The target is a BlaI/MecI/CopY family transcriptional regulator from Erysipelotrichaceae.

Target sequence: MKETGLTKRETQIMNVLWQSDQPLSAFDILTASPDLSRNTIQIVLKKLQTIGFIEVAGFGYHKNALTRTFRPIISQTEYMGETLARSTSLEITKSFIQSVDDCQTLDELEELIQTKRQELGC

Starting minibinder sequence: STAAEAYERFMEQLKRMPNYSAKSLKVAERLKEMAEEKGLSAEEVSDMGDYYLEAMREDPGDVDDMDDAAMDDYLEQALAIVRAKLAQ

Here is the predicted structure of the unmutated complex.
């Protein structure tokens, strides 16, 4: 099954928001993505709000202008997981592990699994 | 100076903006209503108006995208900020 993903510009703006630890205004996004125009950013932010990917989080200042700031609703990890079926992700992970040719990578994976088991109480 | 005089000065500036629209007039009417309902001072009206005018200059897409509920939230936030500044 094929799912519709974000466009290149939409993905670029979502990545700016996902990488920030604070809500961002359109100006903050422009500063981080100087290849985009103000109009493109406005159009993308409106669409991302409409499809439920981002929300208004508060207000910020730019040159004594009070403007709205935005934060993601969906996390980057959740977006990647929803883009791929869970069974497909597991198959890719299994294939990757089977392709590993060094013990160091396996040791790293084992440590991650062990940490996660402790977090879950198993 | 009175709140009514501050409002009139705000309206003069607003009407001169290149992006003055029916939406910006609606925001101005809500500011006036808020000023009457909450008894805003001339300084409060002036400062709130200045936030909106500057947003029209610096981030016109943001102000253009606001619906009625967002306009109300904007004005309430602006008032809270102005009052916090004046209390210092």
């Amino acid at each position: 099954m094929k799912e519709t993903g974000l466009t290149k510009r939409e993905t670029q703006i979502m990545n700016v928001l996902w990488q920030s630890d604070q809500p961002l205004s359109a100006f903050d996004i422009l500063t981080a993505s100087p290849d985009l125009s103000r109009n493109t950013i406005q159009i993308v932010l409106k669409k991302l709000q409409t499809i439920g990917f981002i929300e208004v989080a508060g207000f910020g200042y730019h040159k004594n202008a009070l403007t709205r700031t935005f934060r993601p609703i969906i996390s980057q990890t959740e977006y990647m997981g929803e883009t791929l079926a869970r069974s497909t992700s597991l198959e890719i992970t299994k294939s990757f592990i089977q392709s590993v040719d060094d013990c160091q990578t396996l040791d790293e994976l084992e440590e991650l699994i062990q940490t996660k088991r402790q977090e879950l109480g198993c | 100076s009175t709140a009514a005089e501050a409002y009139e000065r705000f309206m003069e500036q607003l009407k001169r903006m290149p992006n003055y629209s029916a939406k910006s007039l609606k925001v101005a009417e809500r500011l006036k209503e808020m000023a009457e309902e909450k008894g805003l001072s001339a300084e409060e009206v002036s400062d709130m108006g200045d936030y909106y005018l500057e947003a029209m200059r610096e981030d016109p897409g943001d102000v253009d995208d606001m619906d009625d509920a967002a306009m109300d939230d904007y004005l309430e936030q602006a008032l809270a900020i102005v009052r916090a500044k004046l209390a210092q």

All structures and effects on binding described here are computed predictions, not measurements.

The first design carries Met66→Glu, in the binder loop between helices 3 and 4, and is strongly disfavored by the calculation relative to the start. Met66 rests against the target's Arg68. Glutamate could in principle pair with that arginine, but the variant has no reliably predicted binding mode. One possibility is that this already acidic loop needs a nonpolar side chain here more than another charge.

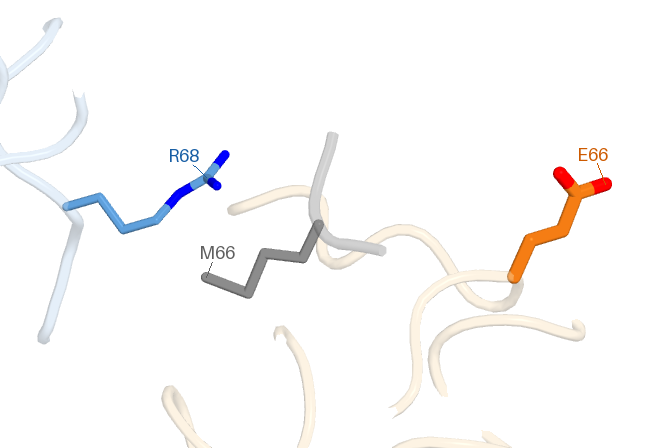
Met66→Glu beside target Arg68, with the variant laid onto the earlier pose; in close-ups the old side chain is gray, the new one orange and target residues blue. In every panel, a dashed line is a polar contact in that particular model; some don't hold up in repeat predictions, and the text doesn't count them.

Asp73→Ile, in helix 4 of the starting binder, is predicted to destabilize the complex greatly. Asp73 only grazes the target's Phe59, and although isoleucine might seem a better partner for that ring, the variant cannot be placed on the target with confidence. So faint an original contact does not explain the loss.

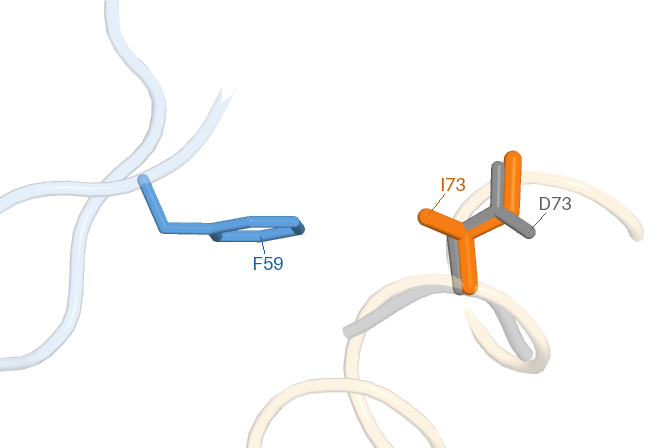
Asp73→Ile near target Phe59, with the variant laid onto the earlier pose.

Tyr51→Met, in binder helix 3, is predicted to stabilize the complex and gives the best design so far. Tyrosine lies against the target's Tyr61, Asn64 and Leu66; methionine keeps Tyr61 and Leu66 and gives up the polar Asn64. A flexible, nonpolar chain may fit this hydrophobic patch more easily. Elsewhere, binder Glu58 gains a salt bridge to target Arg38, and binder Lys85 a hydrogen bond to target Tyr61.

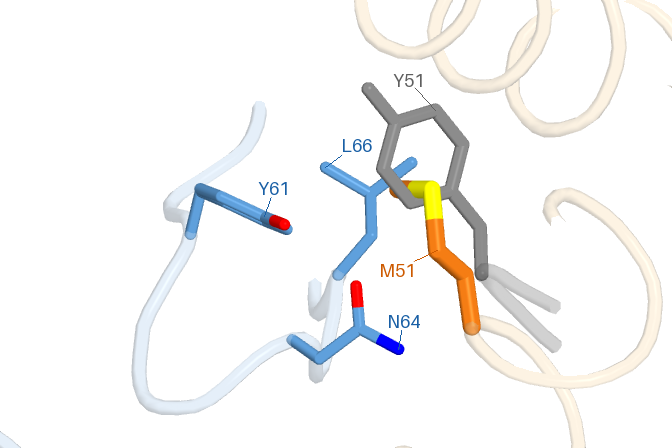
Tyr51→Met with target Tyr61, Asn64 and Leu66.

With Met51 carried forward, the calculation disfavors Tyr74→Val in helix 4. The tyrosine contacts the target's Phe59 and Leu66 and hydrogen-bonds to the Leu66 backbone. Valine touches both residues, as well as target Tyr61, but has no hydroxyl to offer. The binder shifts, and its Met51 and Glu54 lose contacts, which suggests that the large ring helps set how it sits.

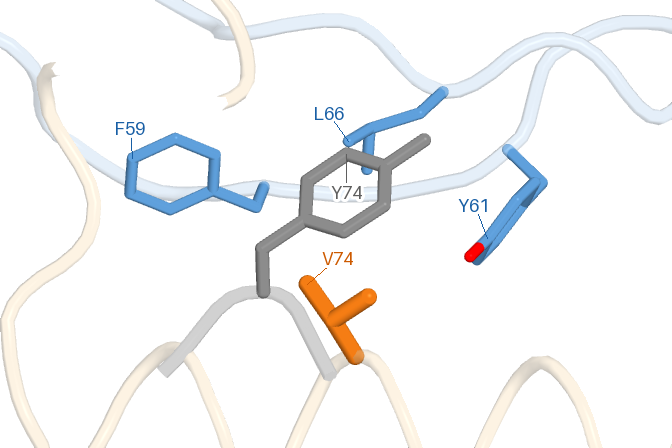
Tyr74→Val with target Phe59, Tyr61 and Leu66.

Ala55→Tyr, in helix 3, leaves predicted stability about the same and is not kept. Alanine brushes the target's Ala65, Leu66 and Thr67, while tyrosine packs against Leu66 and Thr67. Binder Asp62 meanwhile loses its hydrogen bond to the backbone of target Arg68, perhaps cancelling the benefit of the added packing.

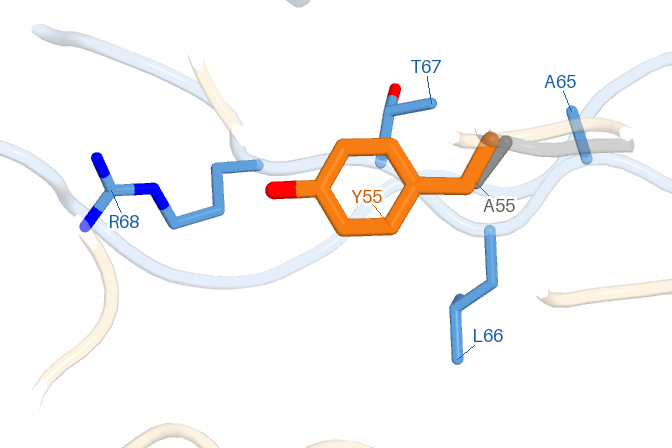
Ala55→Tyr alongside target Ala65, Leu66, Thr67 and Arg68.

At the same position, Ala55→Gly is favored by the calculation and joins Met51 in the best design so far. Glycine makes the same marginal contacts as alanine, so the differences lie elsewhere. Binder Asp59 takes over from Asp62 in bonding to the target's Arg68 backbone, and binder Asp65 trades a salt bridge with target Lys46 for a hydrogen bond to Gln49. Since bulky tyrosine is tolerated, backbone freedom near the loop seems a likelier cause than relief of crowding.

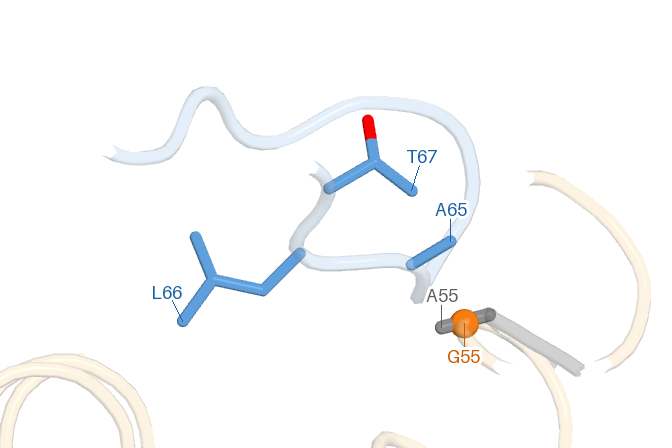
Ala55→Gly alongside target Ala65, Leu66 and Thr67.

On this background, the loop mutation Asp65→Asn is predicted to destabilize the complex. Aspartate hydrogen-bonds to the target's Gln49 and forms a salt bridge with its Arg68, whereas the neutral amide only skims target Lys46 and Arg68. Binder Asp59 also loses its bonds to Arg68. The two side chains are close in size, so the carboxylate probably matters on this basic surface.

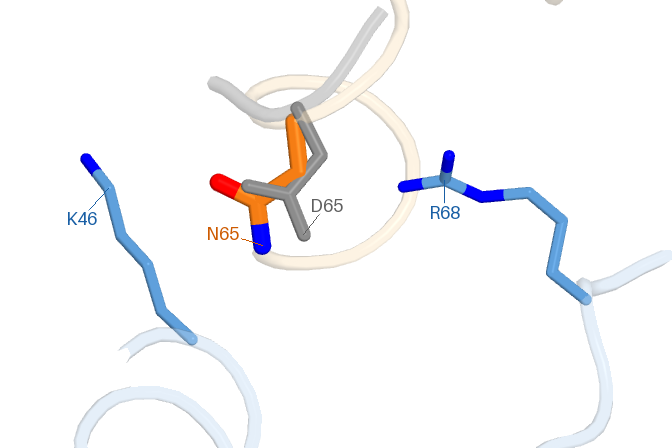
Asp65→Asn near target Lys46 and Arg68, with the old binder laid onto the new pose.

The calculation disfavors Pro60→Thr, in the same loop. Proline hardly reaches the target's Gln42, and threonine makes only glancing contact with Gln42 and Arg38. Next door, however, binder Asp59 loses its backbone hydrogen bond and salt bridge to target Arg68. The rigid proline may serve to hold its neighbor in place.

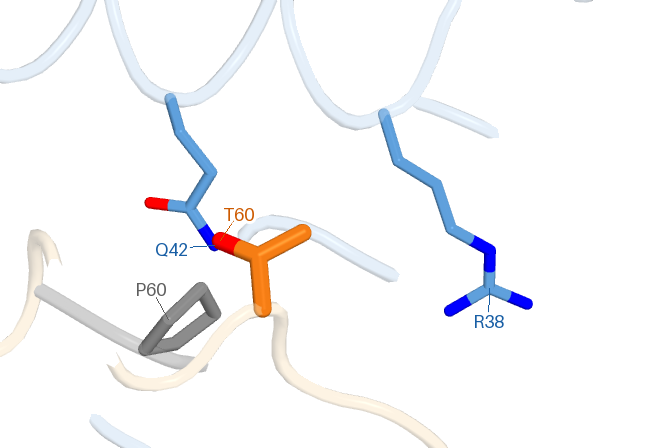
Pro60→Thr near target Arg38 and Gln42.

Lys85→Met, in helix 4, is predicted to destabilize the complex. The lysine hydrogen-bonds to the target's Tyr61; methionine, similarly long but lacking the amino group, scarcely meets it. Losing that polar contact is a plausible cause, though the distant binder residues Asp59 and Asp65 lose hydrogen bonds too.

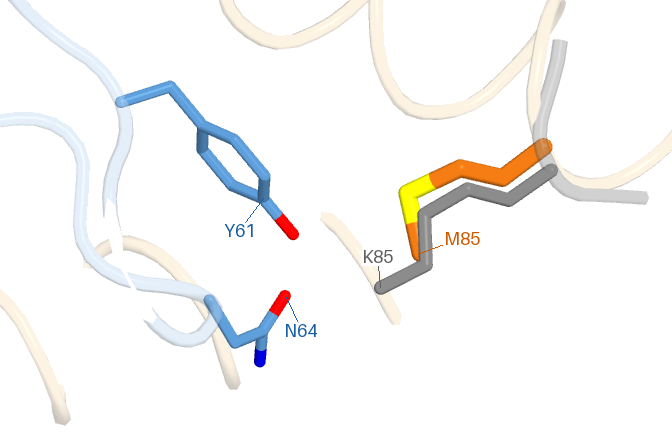
Lys85→Met with target Tyr61 and Asn64.

A design with Pro60→Ile is disfavored by the calculation. Isoleucine makes more direct contact than proline, reaching the target's Ala26 and forming a backbone hydrogen bond to its Gln42. As with threonine, though, binder Asp59 loses its bonds to target Arg68, and the new contacts apparently do not compensate.

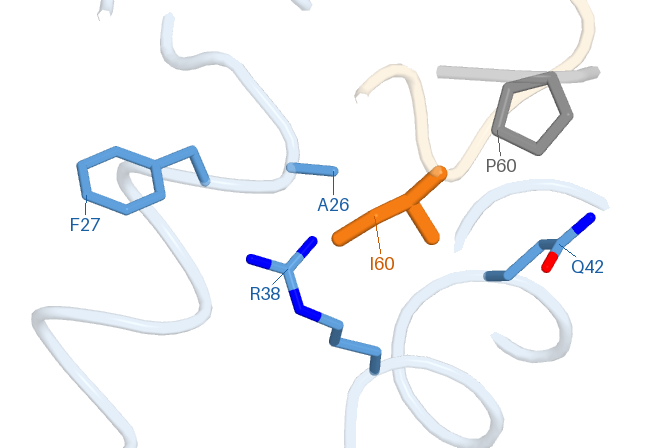
Pro60→Ile with target Ala26, Phe27, Arg38 and Gln42, the old binder laid onto the new pose.

For Ile81→Asp, in helix 4, the prediction is a large destabilization. Isoleucine sits against the target's Tyr61 and Leu66. Aspartate keeps Tyr61 and even hydrogen-bonds to it, but loses Leu66. Stripping water from a carboxylate on this hydrophobic patch probably costs more than the bond returns.

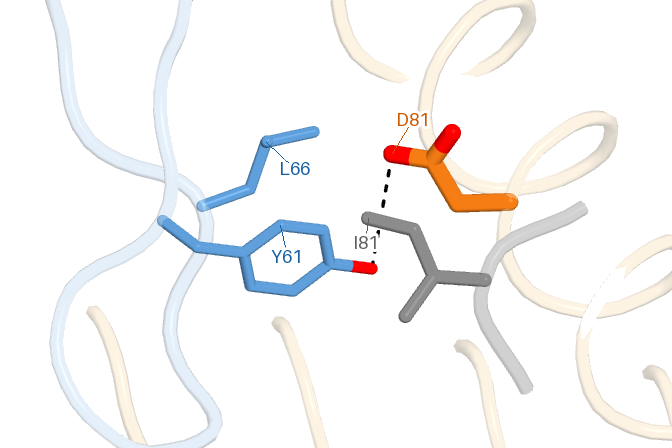
Ile81→Asp with target Tyr61 and Leu66.

Ile81→Tyr is strongly disfavored as well. The ring contacts the target's Tyr61 but not Leu66, and in the binder loop Asp59 and Asp65 lose their bonds to target Arg68 and Gln49, respectively. Taken with the aspartate result, this suggests that the site prefers a compact aliphatic side chain to either charge or aromatic bulk.

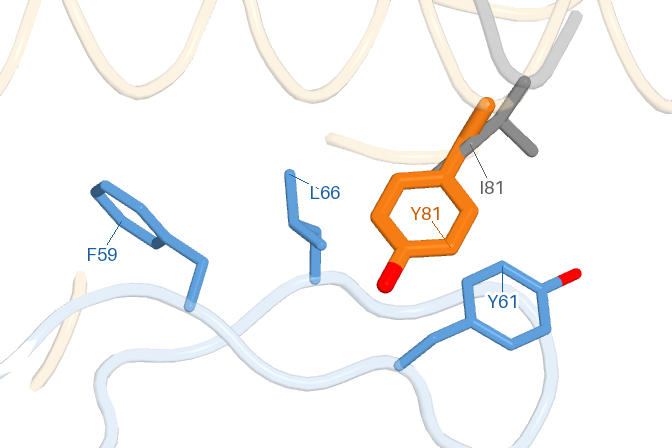
Ile81→Tyr with target Phe59, Tyr61 and Leu66.

Tyr74→Val, now tested with Gly55 present, is predicted to destabilize the complex severely. Valine retains contact with the target's Phe59 and Leu66 and adds a backbone hydrogen bond to its Tyr61, yet binder Met51 again loses target Leu66, and binder Glu54 loses target Asn64. Tyr74 has no hydrogen bond to Leu66 in the best design so far, so loss of the ring's bulk better explains both valine results.

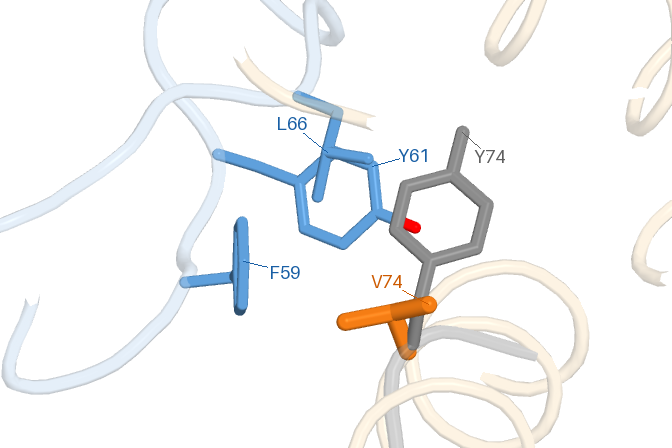
Tyr74→Val with target Phe59, Tyr61 and Leu66, the old binder laid onto the new pose.

The calculation disfavors Pro60→Leu. Where proline makes almost no contact, leucine spreads over the target's Ala26, Phe27, Arg38 and Gln42. But binder Asp59 loses its packing against target Thr67 and its bonds to Arg68. Every replacement tried for Pro60 breaks those bonds, implying that loop shape matters more here than extra contact.

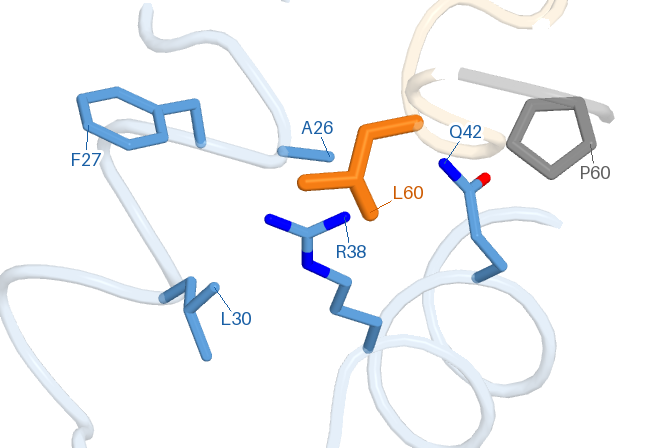
Pro60→Leu with target Ala26, Phe27, Leu30, Arg38 and Gln42, the old binder laid onto the new pose.

The loop mutation Asp62→Leu is predicted to stabilize the complex, and it is added to Met51 and Gly55 in the best design so far. Aspartate forms a salt bridge with the target's Arg68; leucine instead settles against target Phe59 and Thr67. Binder Gly61 gains a backbone hydrogen bond to Arg68, and binder Tyr74 regains its bond to the target's Leu66 backbone. These gains appear to outweigh the salt bridges that binder positions 62 and 65 give up.

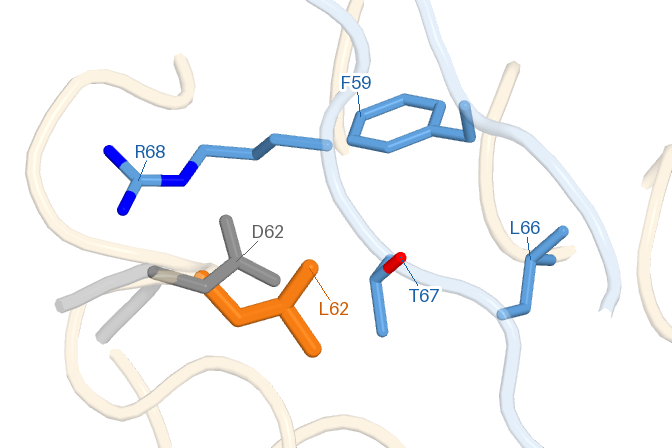
Asp62→Leu with target Phe59, Leu66, Thr67 and Arg68.

Asp50→Asn, in helix 3, is neither favored nor disfavored, and aspartate stays. Either side chain only just reaches the target's Asn64, and no other contact changes. Charge seems to matter little at this edge of the interface.

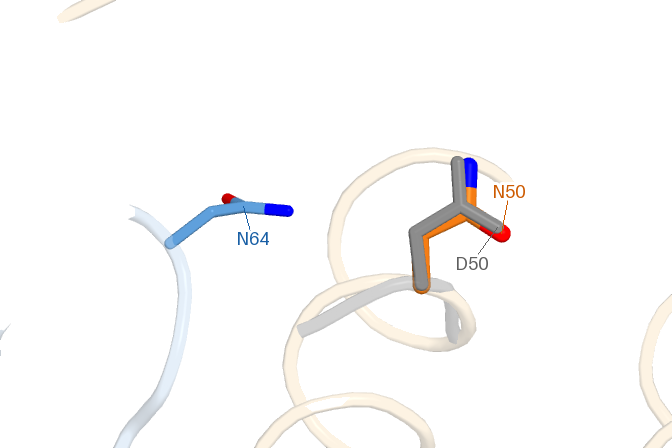
Asp50→Asn near target Asn64.

In the loop, Asp59→Thr is predicted to destabilize the complex. Aspartate lies against the target's Thr67 and Arg68, engaging both the backbone and the charged side chain of the arginine. Uncharged threonine merely grazes target Gln42 and Thr67. Binder Leu62 and Asp65 pick up contacts with Arg68, but Leu62 leaves target Phe59, so Asp59 probably anchors the preferred arrangement of the loop.

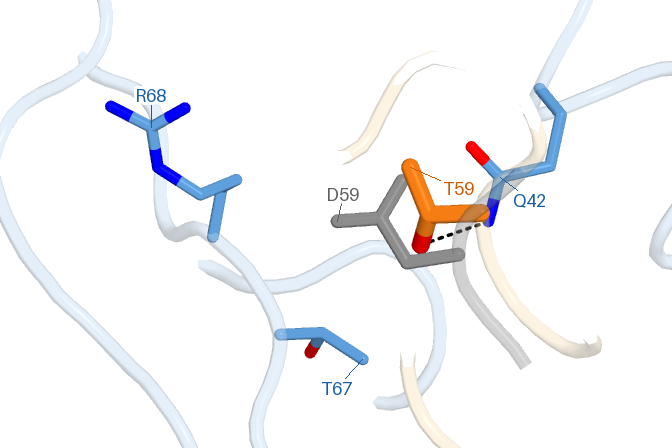
Asp59→Thr with target Gln42, Thr67 and Arg68.

Leu62→Phe is disfavored by the calculation. Phenylalanine leans on the target's Arg68 in place of Phe59 and Thr67, and binder Tyr74 loses its hydrogen bond to the target's Leu66 backbone. Hydrophobicity alone seems insufficient, as the flat, larger ring may not fit where leucine does.

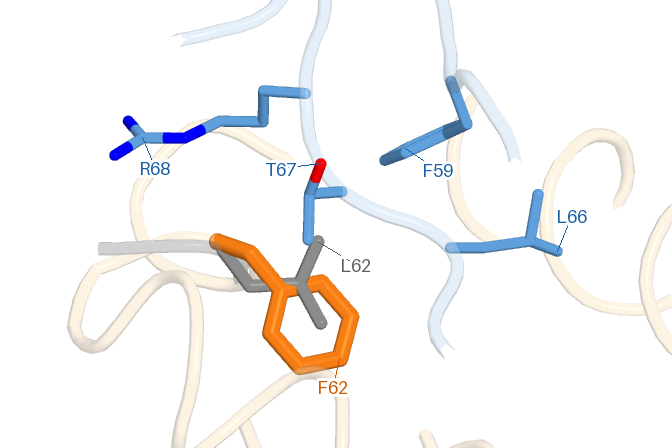
Leu62→Phe with target Phe59, Leu66, Thr67 and Arg68.

The best design overall combines Tyr51→Met, Ala55→Gly and Asp62→Leu. The calculation strongly favors it over the start and predicts its interface with confidence.

Final sequence: STAAEAYERFMEQLKRMPNYSAKSLKVAERLKEMAEEKGLSAEEVSDMGDMYLEGMREDPGLVDDMDDAAMDDYLEQALAIVRAKLAQ

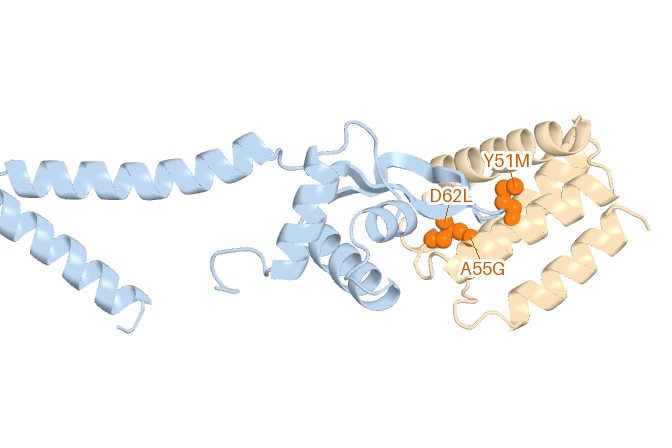
The whole final complex, with the target pale blue, the binder pale orange and the side chains that differ from the start as orange spheres.

The predictions favor a binder that covers the target's strand residues Phe59, Tyr61 and Leu66 with hydrophobic side chains of suitable shape. On the binder, that means flexible methionine at 51, leucine at 62, a large aromatic tyrosine at 74 and compact isoleucine at 81, with Met66 also resting on target Phe59. Beside this patch, binder Lys85 supplies a hydrogen bond to target Tyr61.

The favored polar contacts center on the target's Arg68, held by the carboxylate of binder Asp59 and the backbone of Gly61. Binder Gly55 and Pro60 make little contact themselves but appear to support that geometry. Aspartate is preferred to asparagine at binder position 65, facing target Gln49. Binder Glu58 pairs with target Arg38, and binder Glu54 lies against target Asn64 and Ala65, though neither glutamate is tested by mutation.

The calculation disfavors shrinking binder Tyr74 to valine, placing aromatic rings at 62 or 81, introducing acids at 66 or 81, replacing Pro60, and the neutral substitutions tried for Asp59, Asp65, Asp73 and Lys85. Added contact is not enough to improve predicted binding, particularly when it comes at the cost of the bonds between binder Asp59 and target Arg68.